The starting design was a 65-residue minibinder whose four strands lay against the sheet of its target, a bacterial ABM domain-containing protein.

Target: MADEKMGDEVTFGTYYVRQGAADEFEQVLPKSWATLHRLGFIAEDAPLLFRSVATPLRYIELTKWVPGVMGPAHEHPDLIPIWSRLASLVEPHIPAGVDRGLVFDEFVPVLLHADA

Starting binder: SLTRKDAKKLEESQYYKKDENGNVVKSIFIIPDPEKGVYRIAEVPDNVGEDDDVSNVEEFELISQ

The two are predicted to dock like this:
Amino acid sequence: MADEKMGDEVTFGTYYVRQGAADEFEQVLPKSWATLHRLGFIAEDAPLLFRSVATPLRYIELTKWVPGVMGPAHEHPDLIPIWSRLASLVEPHIPAGVDRGLVFDEFVPVLLHADA
Amino acid sequence: SLTRKDAKKLEESQYYKKDENGNVVKSIFIIPDPEKGVYRIAEVPDNVGEDDDVSNVEEFELISQ
Repeated sequence: MADEKMGDEVTFGTYYVRQGAADEFEQVLPKSWATLHRLGFIAEDAPLLFRSVATPLRYIELTKWVPGVMGPAHEHPDLIPIWSRLASLVEPHIPAGVDRGLVFDEFVPVLLHADA
Repeated sequence: SLTRKDAKKLEESQYYKKDENGNVVKSIFIIPDPEKGVYRIAEVPDNVGEDDDVSNVEEFELISQ
């Protein structure tokens, strides 16, 4: 039986949080996750949130999406206010080649054992 | 130092970003370091050779579960 590929719609979100806003960022972001989960937009596993050791205001969020729902999520009235609040907590980290503000890159996971 | 080849050997997950033609243009490797309790997250452009040095990989702590 062939192994299944998982997480075809994965995003890495990079956040540069404003000085003094880290506690609020860490309180608001899980509200986004809870809302996404309630709406059926993300898998049952919670997104992963990483905080840089060297740059504690830099975060990376890894989100595994239910296929086909990222577009609808961007228009959802329950998510728009939460994401607007998150946007107010971050600084633009441009133009030094870093993605502007809240930027999400889509990736395909590689499951090395699945390629056997 | 940590090369791209070493990063591939140590990765627990690897992700590819593809362009509109389906060509891989970069990879992300998430490499746990259980002795330090951190993750090294390496973003590697596809034009980096397997033996090229990817040192200075930034360390992150996982703060969600």

The binder's first strand paired backbone to backbone with target Val108 and Val110, and its fourth with target Arg51 and Val53. In between, hydrophobic side chains covered the target's Phe12, Phe50 and Phe107. Every structure and effect on binding described here was predicted by computation, not measured.

## Variant 1: position 16

Glutamate in place of Tyr16, on the first strand, made a better predicted binder. Both residues paired with target Val108 and touched Val110, so the local contacts left the gain unexplained. Elsewhere, binder Tyr15 reached target Val108 and binder Ile30 reached target Phe50, while binder Ile41 left target Ile60. This variant became the parent sequence, the base for further mutations.

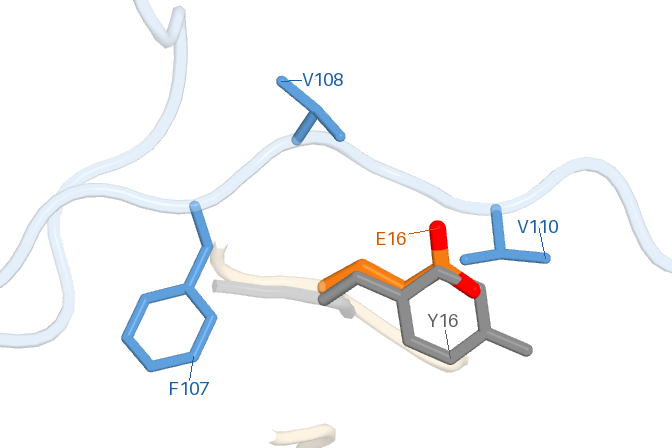
Glutamate (orange) in place of Tyr16 (gray), with target Phe107, Val108 and Val110 in blue. Only one of the repeated predictions is pictured each time, with dashes for its possible hydrogen bonds; the text goes by what most predictions agree on, which may be fewer bonds.

## Variant 2: position 39

Leucine in place of Tyr39 was predicted to be tolerated. It rested on target Phe50 as the tyrosine had, suggesting that this third-strand site did not need a ring. Like every variant that merely matched the parent sequence, it was not carried forward.

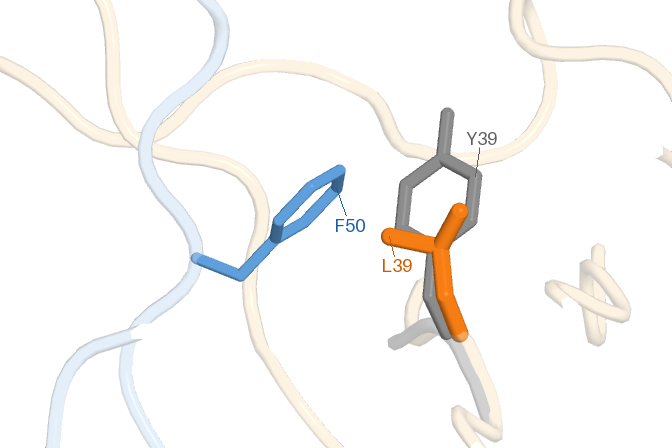
Leucine in place of Tyr39, beside target Phe50.

## Variant 3: positions 30 and 60

With threonine in place of Ile30 and tyrosine in place of Phe60, the modelled interaction stayed about the same. The threonine, on the second strand, lost touch with target Phe50. The tyrosine, on the fourth, kept the old ring's packing and added a hydrogen bond to target Arg58. These effects may have cancelled, or both been small.

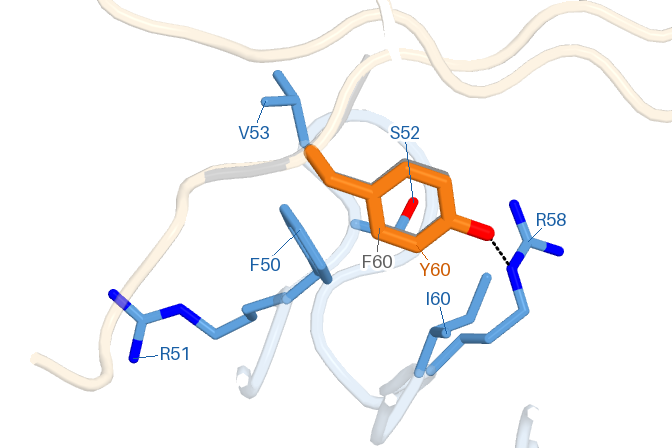
Tyrosine in place of Phe60, among target Phe50, Arg51, Ser52, Arg58 and Ile60.

## Variant 4: position 61

Aspartate in place of Glu61 made little difference to predicted binding. The shorter acid kept the fourth strand's backbone bond to target Arg51 but lost the salt bridge to it, which implied that this charge pair contributed little.

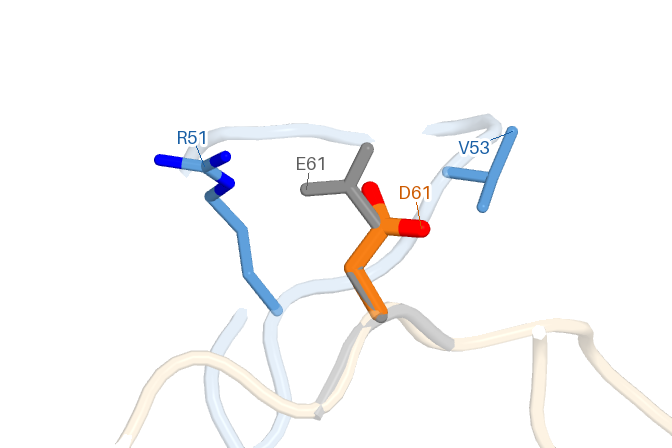
Aspartate in place of Glu61, near target Arg51 and Val53.

## Variant 5: position 41

Tryptophan in place of Ile41 gave an equally good predicted binder. From the third strand, isoleucine had touched only target Phe50, whereas the large ring also reached Phe12 and Ile60. Binder Ile30 lost its contact with target Phe50, among other shifts, perhaps offsetting the extra packing.

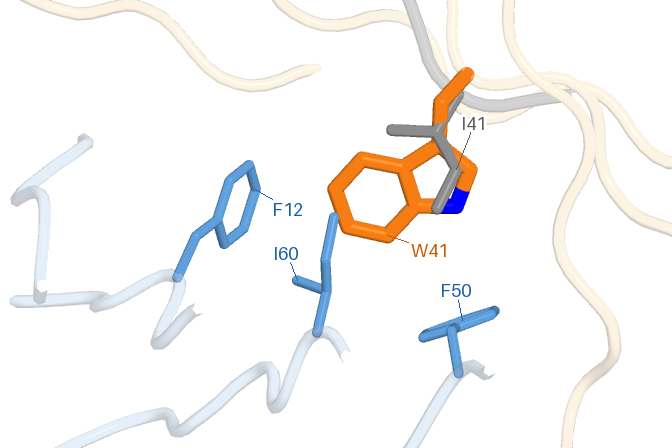
Tryptophan in place of Ile41, with target Phe12, Phe50 and Ile60.

## Variant 6: position 14

The modelled interaction held steady with arginine in place of Gln14. This first-strand residue kept its backbone bond and packing with target Val110, but the arginine did not touch target Leu112 as the glutamine had.

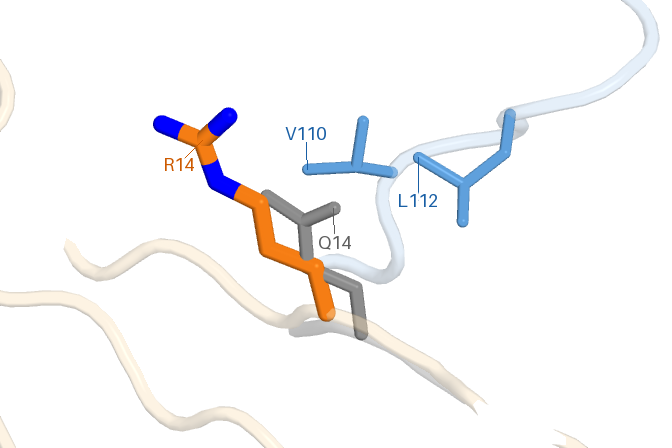
Arginine in place of Gln14, near target Val110 and Leu112.

## Variant 7: positions 61 and 64

Aspartate in place of Glu61, together with isoleucine in place of Ser64, was predicted to be tolerated. The salt bridge to target Arg51 disappeared again. In the binder's tail, isoleucine gained contact with target Pro30 and stayed against Trp33 and Leu49, but gave up serine's contact with Leu48 and hydrogen bond to the Pro47 backbone.

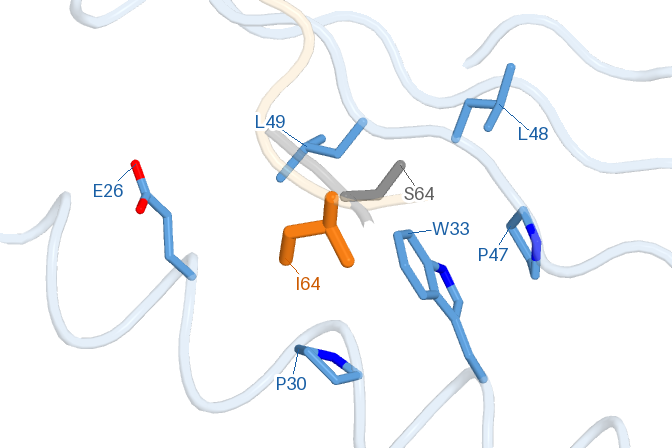
Isoleucine in place of Ser64, among target Pro30, Trp33, Pro47, Leu48 and Leu49.

## Variant 8: position 41

Threonine in place of Ile41 made a poorer predicted binder and was dropped. The smaller, more polar side chain made no lasting contact with the target, and binder Ile30 also came away from target Phe50. Since tryptophan had been tolerated despite the same loss at binder Ile30, the likelier cause was too little hydrophobic bulk at position 41.

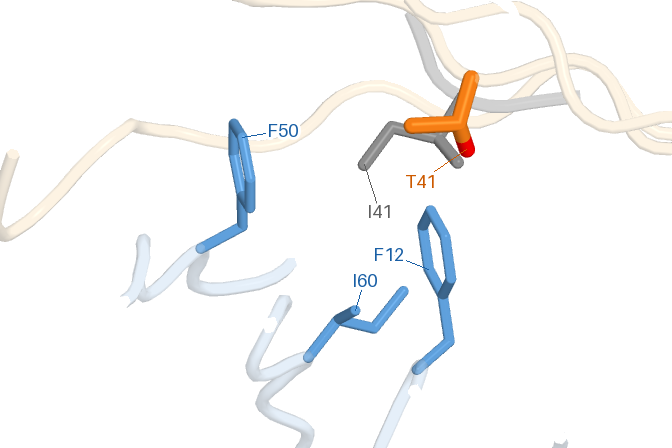
Threonine in place of Ile41, with target Phe12, Phe50 and Ile60.

## Variant 9: positions 53 and 61

With glutamate in place of Asp53 and tyrosine in place of Glu61, the modelled interaction got stronger. Binder position 53, in a loop, had no stable contact before or after. The tyrosine kept the backbone bond to target Arg51 and traded the salt bridge for packing against target Val53. That made it the more plausible contributor, though neither mutation was tested alone. Both entered the parent sequence.

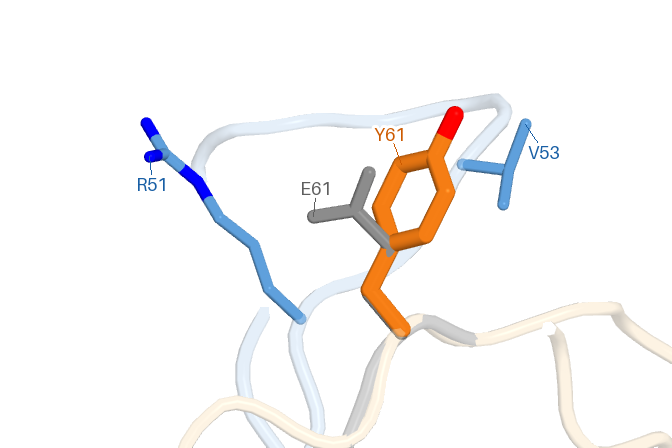
Tyrosine in place of Glu61, beside target Arg51 and Val53.

## Variant 10: positions 61 and 63

Combining alanine in place of Tyr61 with proline in place of Ile63 was predicted to be damaging. Alanine fell short of target Val53. Proline, just past the fourth strand, lost contact with target Glu26, Arg51 and Tyr59, along with the backbone bond to Leu49, as might be expected of a residue with no amide hydrogen. Binder Leu62 and Ser64 lost contacts too, suggesting a loosened tail, but the mutations' effects could not be separated. Neither was kept.

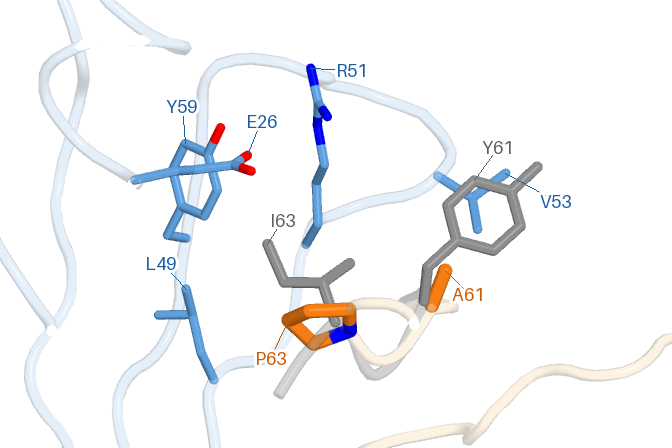
Alanine in place of Tyr61 and proline in place of Ile63, with target Glu26, Leu49, Arg51, Val53 and Tyr59.

## Variant 11: position 17

Tyrosine in place of Lys17 left predicted binding about level. The first-strand side chain still lay against target Phe107 but no longer formed a salt bridge with Asp105. Binder Lys26 also paired with that aspartate, which may have softened the loss.

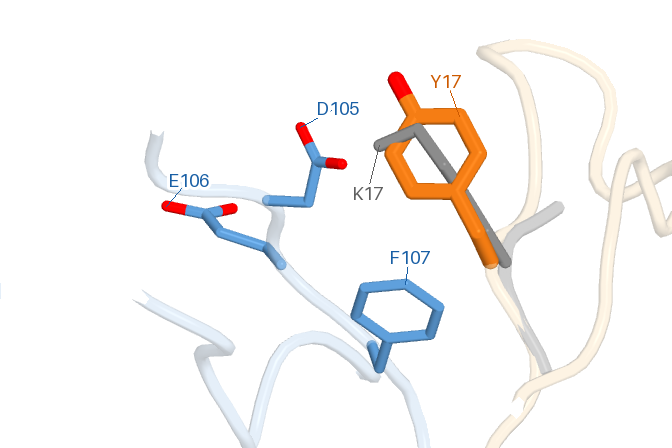
Tyrosine in place of Lys17, near target Asp105, Glu106 and Phe107.

## Variant 12: positions 39 and 59

Methionine in place of Tyr39 and valine in place of Glu59 yielded a comparable predicted binder. Methionine took over the contact with target Phe50, while valine preserved the fourth strand's backbone bond and packing with target Val53. Quite different side chains seemed able to do the same jobs.

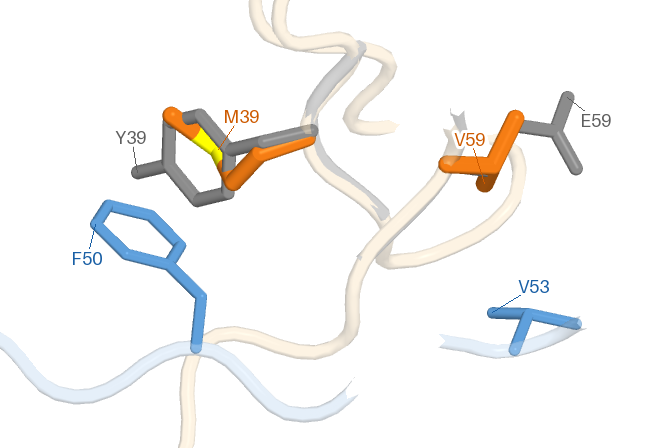
Methionine in place of Tyr39 and valine in place of Glu59, with target Phe50 and Val53.

## Variant 13: position 47

Aspartate in place of Asn47 was predicted to be neutral. Neither residue made a steady contact from this binder loop, so the added charge probably had little to act on.

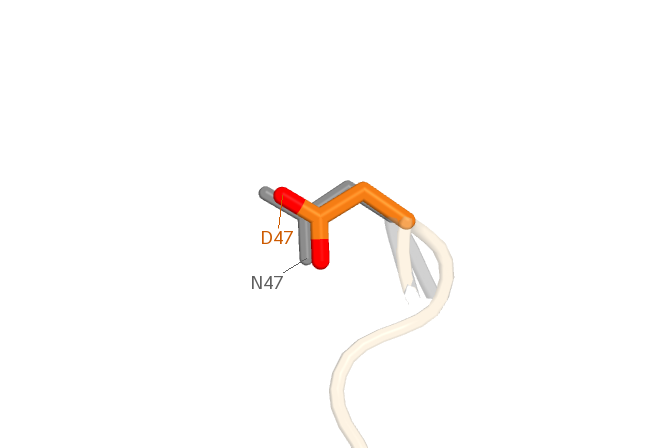
Aspartate in place of Asn47, with no target residue near enough to draw.

## Variant 14: positions 16 and 61

Phenylalanine in place of Glu16, paired with valine in place of Tyr61, weakened the modelled interaction, and the parent sequence stood. Both backbone bonds survived, but valine missed target Val53, and binder Tyr15 lost the contact with target Val108 that it had gained in variant 1. A ring at position 16 had also fared worse than glutamate in that earlier comparison, although here either mutation could have been responsible.

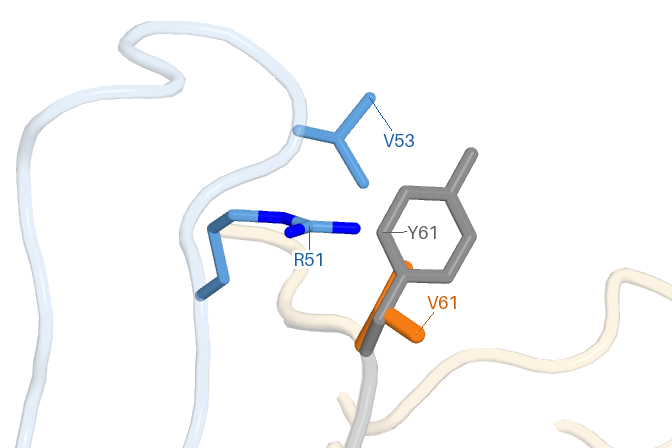
Valine in place of Tyr61, near target Arg51 and Val53.

## Variant 15: position 59

Lysine in place of Glu59 was predicted to be tolerated. Reversing the charge left both the backbone bond and the packing with target Val53 intact. Together with the earlier valine, this pointed to a position that worked mainly through its backbone.

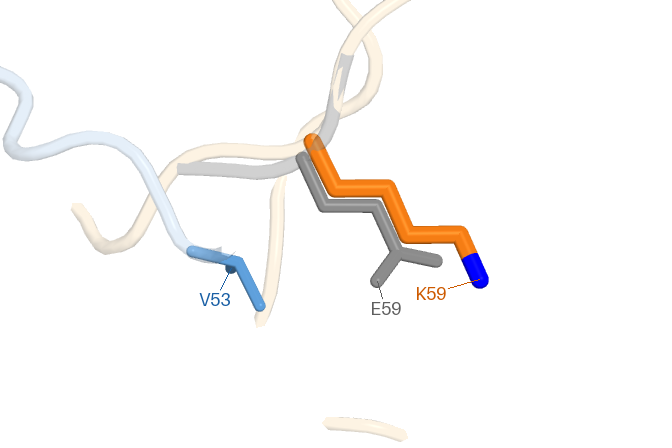
Lysine in place of Glu59, beside target Val53.

## Variant 16: position 63

With leucine in place of Ile63, the design was neither a better nor a poorer predicted binder. Leucine lost touch with target Glu26 but, unlike proline, retained the backbone bond to Leu49 and the packing against Arg51 and Tyr59. The exact branching of the side chain seemed unimportant.

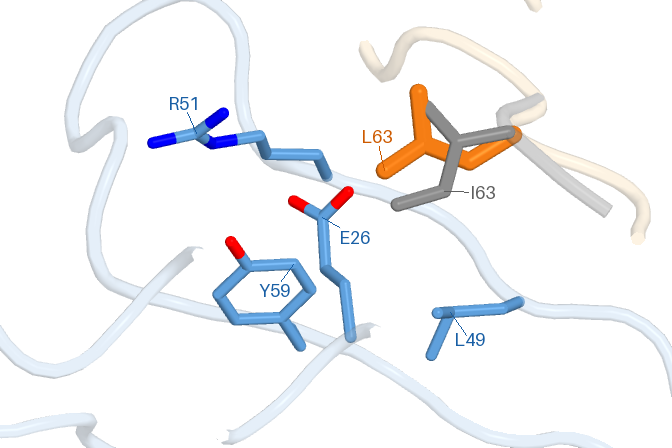
Leucine in place of Ile63, among target Glu26, Leu49, Arg51 and Tyr59.

## Variant 17: position 61

Leucine in place of Tyr61 left the modelled interaction essentially unchanged. It kept the backbone bond to target Arg51 but lost the contact with Val53, just as alanine and valine had. That contact alone was therefore unlikely to explain the gain in variant 9 or the losses in variants 10 and 14.

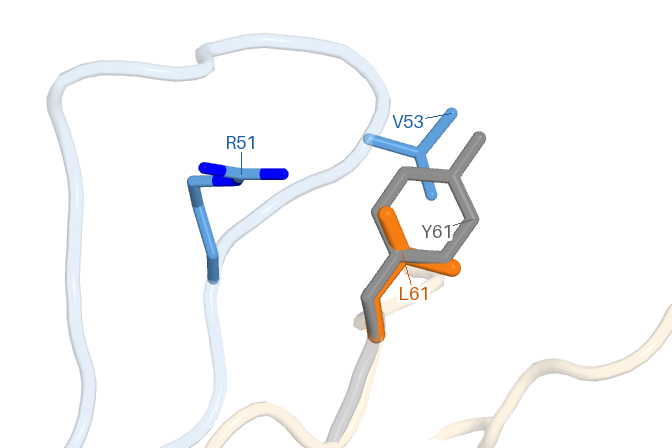
Leucine in place of Tyr61, near target Arg51 and Val53.

## Variant 18: position 14

Arginine in place of Gln14, now in a binder carrying Glu53 and Tyr61, was predicted to be advantageous and joined the parent sequence. Here glutamine had touched only target Val110, while arginine also reached Leu112. Binder Glu11 met that leucine too, and binder Lys17 gained a hydrogen bond to the backbone of target Glu106. The same mutation had missed target Leu112 and been neutral in variant 6, so its value appeared to depend on the surrounding sequence.

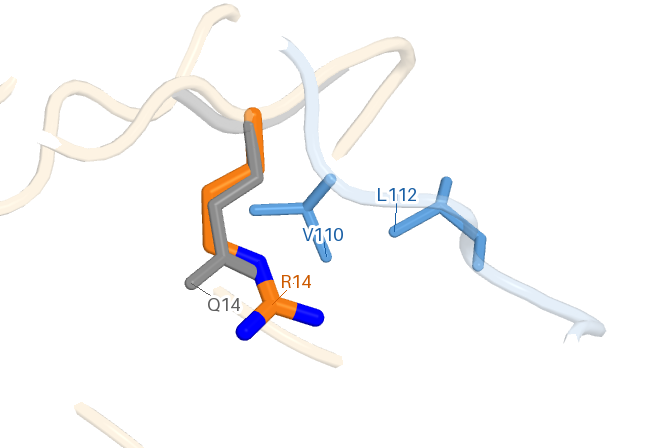
Arginine in place of Gln14, with target Val110 and Leu112.

## Variant 19: position 14

Lysine in place of Arg14 produced a poorer predicted binder, so arginine stayed. Lysine preserved the positive charge and the contacts with target Val110, but not the one with Leu112. Arginine's advantage thus probably came from its reach and flat guanidinium group more than from charge alone.

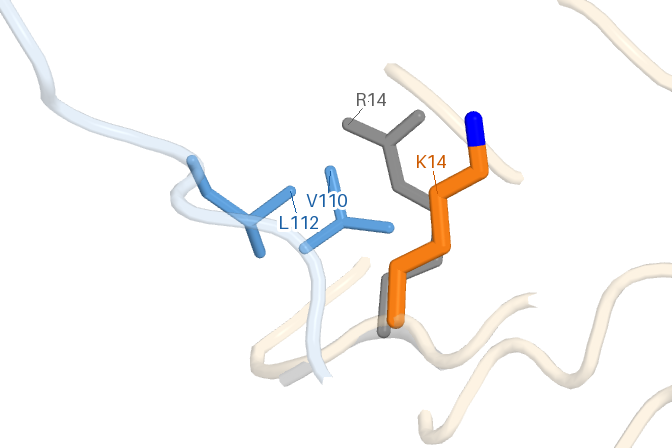
Lysine in place of Arg14, near target Val110 and Leu112.

## The resulting design and the target's preferences

Variant 18 was the best overall, a far better predicted binder than the start, with a confidently modelled interface. It carried arginine in place of Gln14, glutamate in place of Tyr16, glutamate in place of Asp53 and tyrosine in place of Glu61.

Final binder: SLTRKDAKKLEESRYEKKDENGNVVKSIFIIPDPEKGVYRIAEVPDNVGEDDEVSNVEEFYLISQ

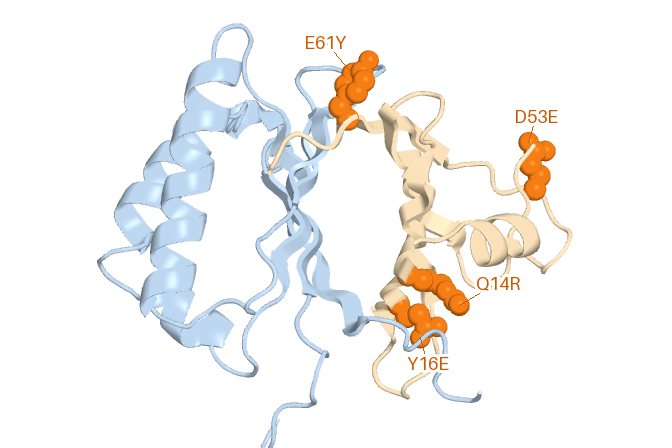
The final complex, with the target in pale blue, the binder in pale orange and side chains that differ from the start as orange spheres.

The predictions favored a binder that paired its backbone with the target on both sides of a hydrophobic patch. Binder positions 14 and 16 bonded to target Val110 and Val108, and positions 59, 61 and 63 to target Val53, Arg51 and Leu49. Between them, binder Tyr15, Ile28, Ile30, Tyr39, Ile41, Phe60 and Leu62 covered the target's phenylalanines, while binder Lys17 and Lys26 met target Asp105. Binder positions 15, 26, 28 and 62 were never varied, so their importance was inferred from contacts alone.

Among the binder's side chains, the models preferred arginine at 14 in the final sequence, glutamate over an aromatic ring at 16, and tyrosine or leucine at 61. Sizeable hydrophobic residues suited 39, 41 and 63, whereas 59 accepted either charge and the salt bridges from 17 and 61 appeared dispensable. The predictions argued against lysine at 14, a small polar residue at 41 and, on the evidence of a paired mutation, proline at 63, where the backbone otherwise formed a hydrogen bond with the target.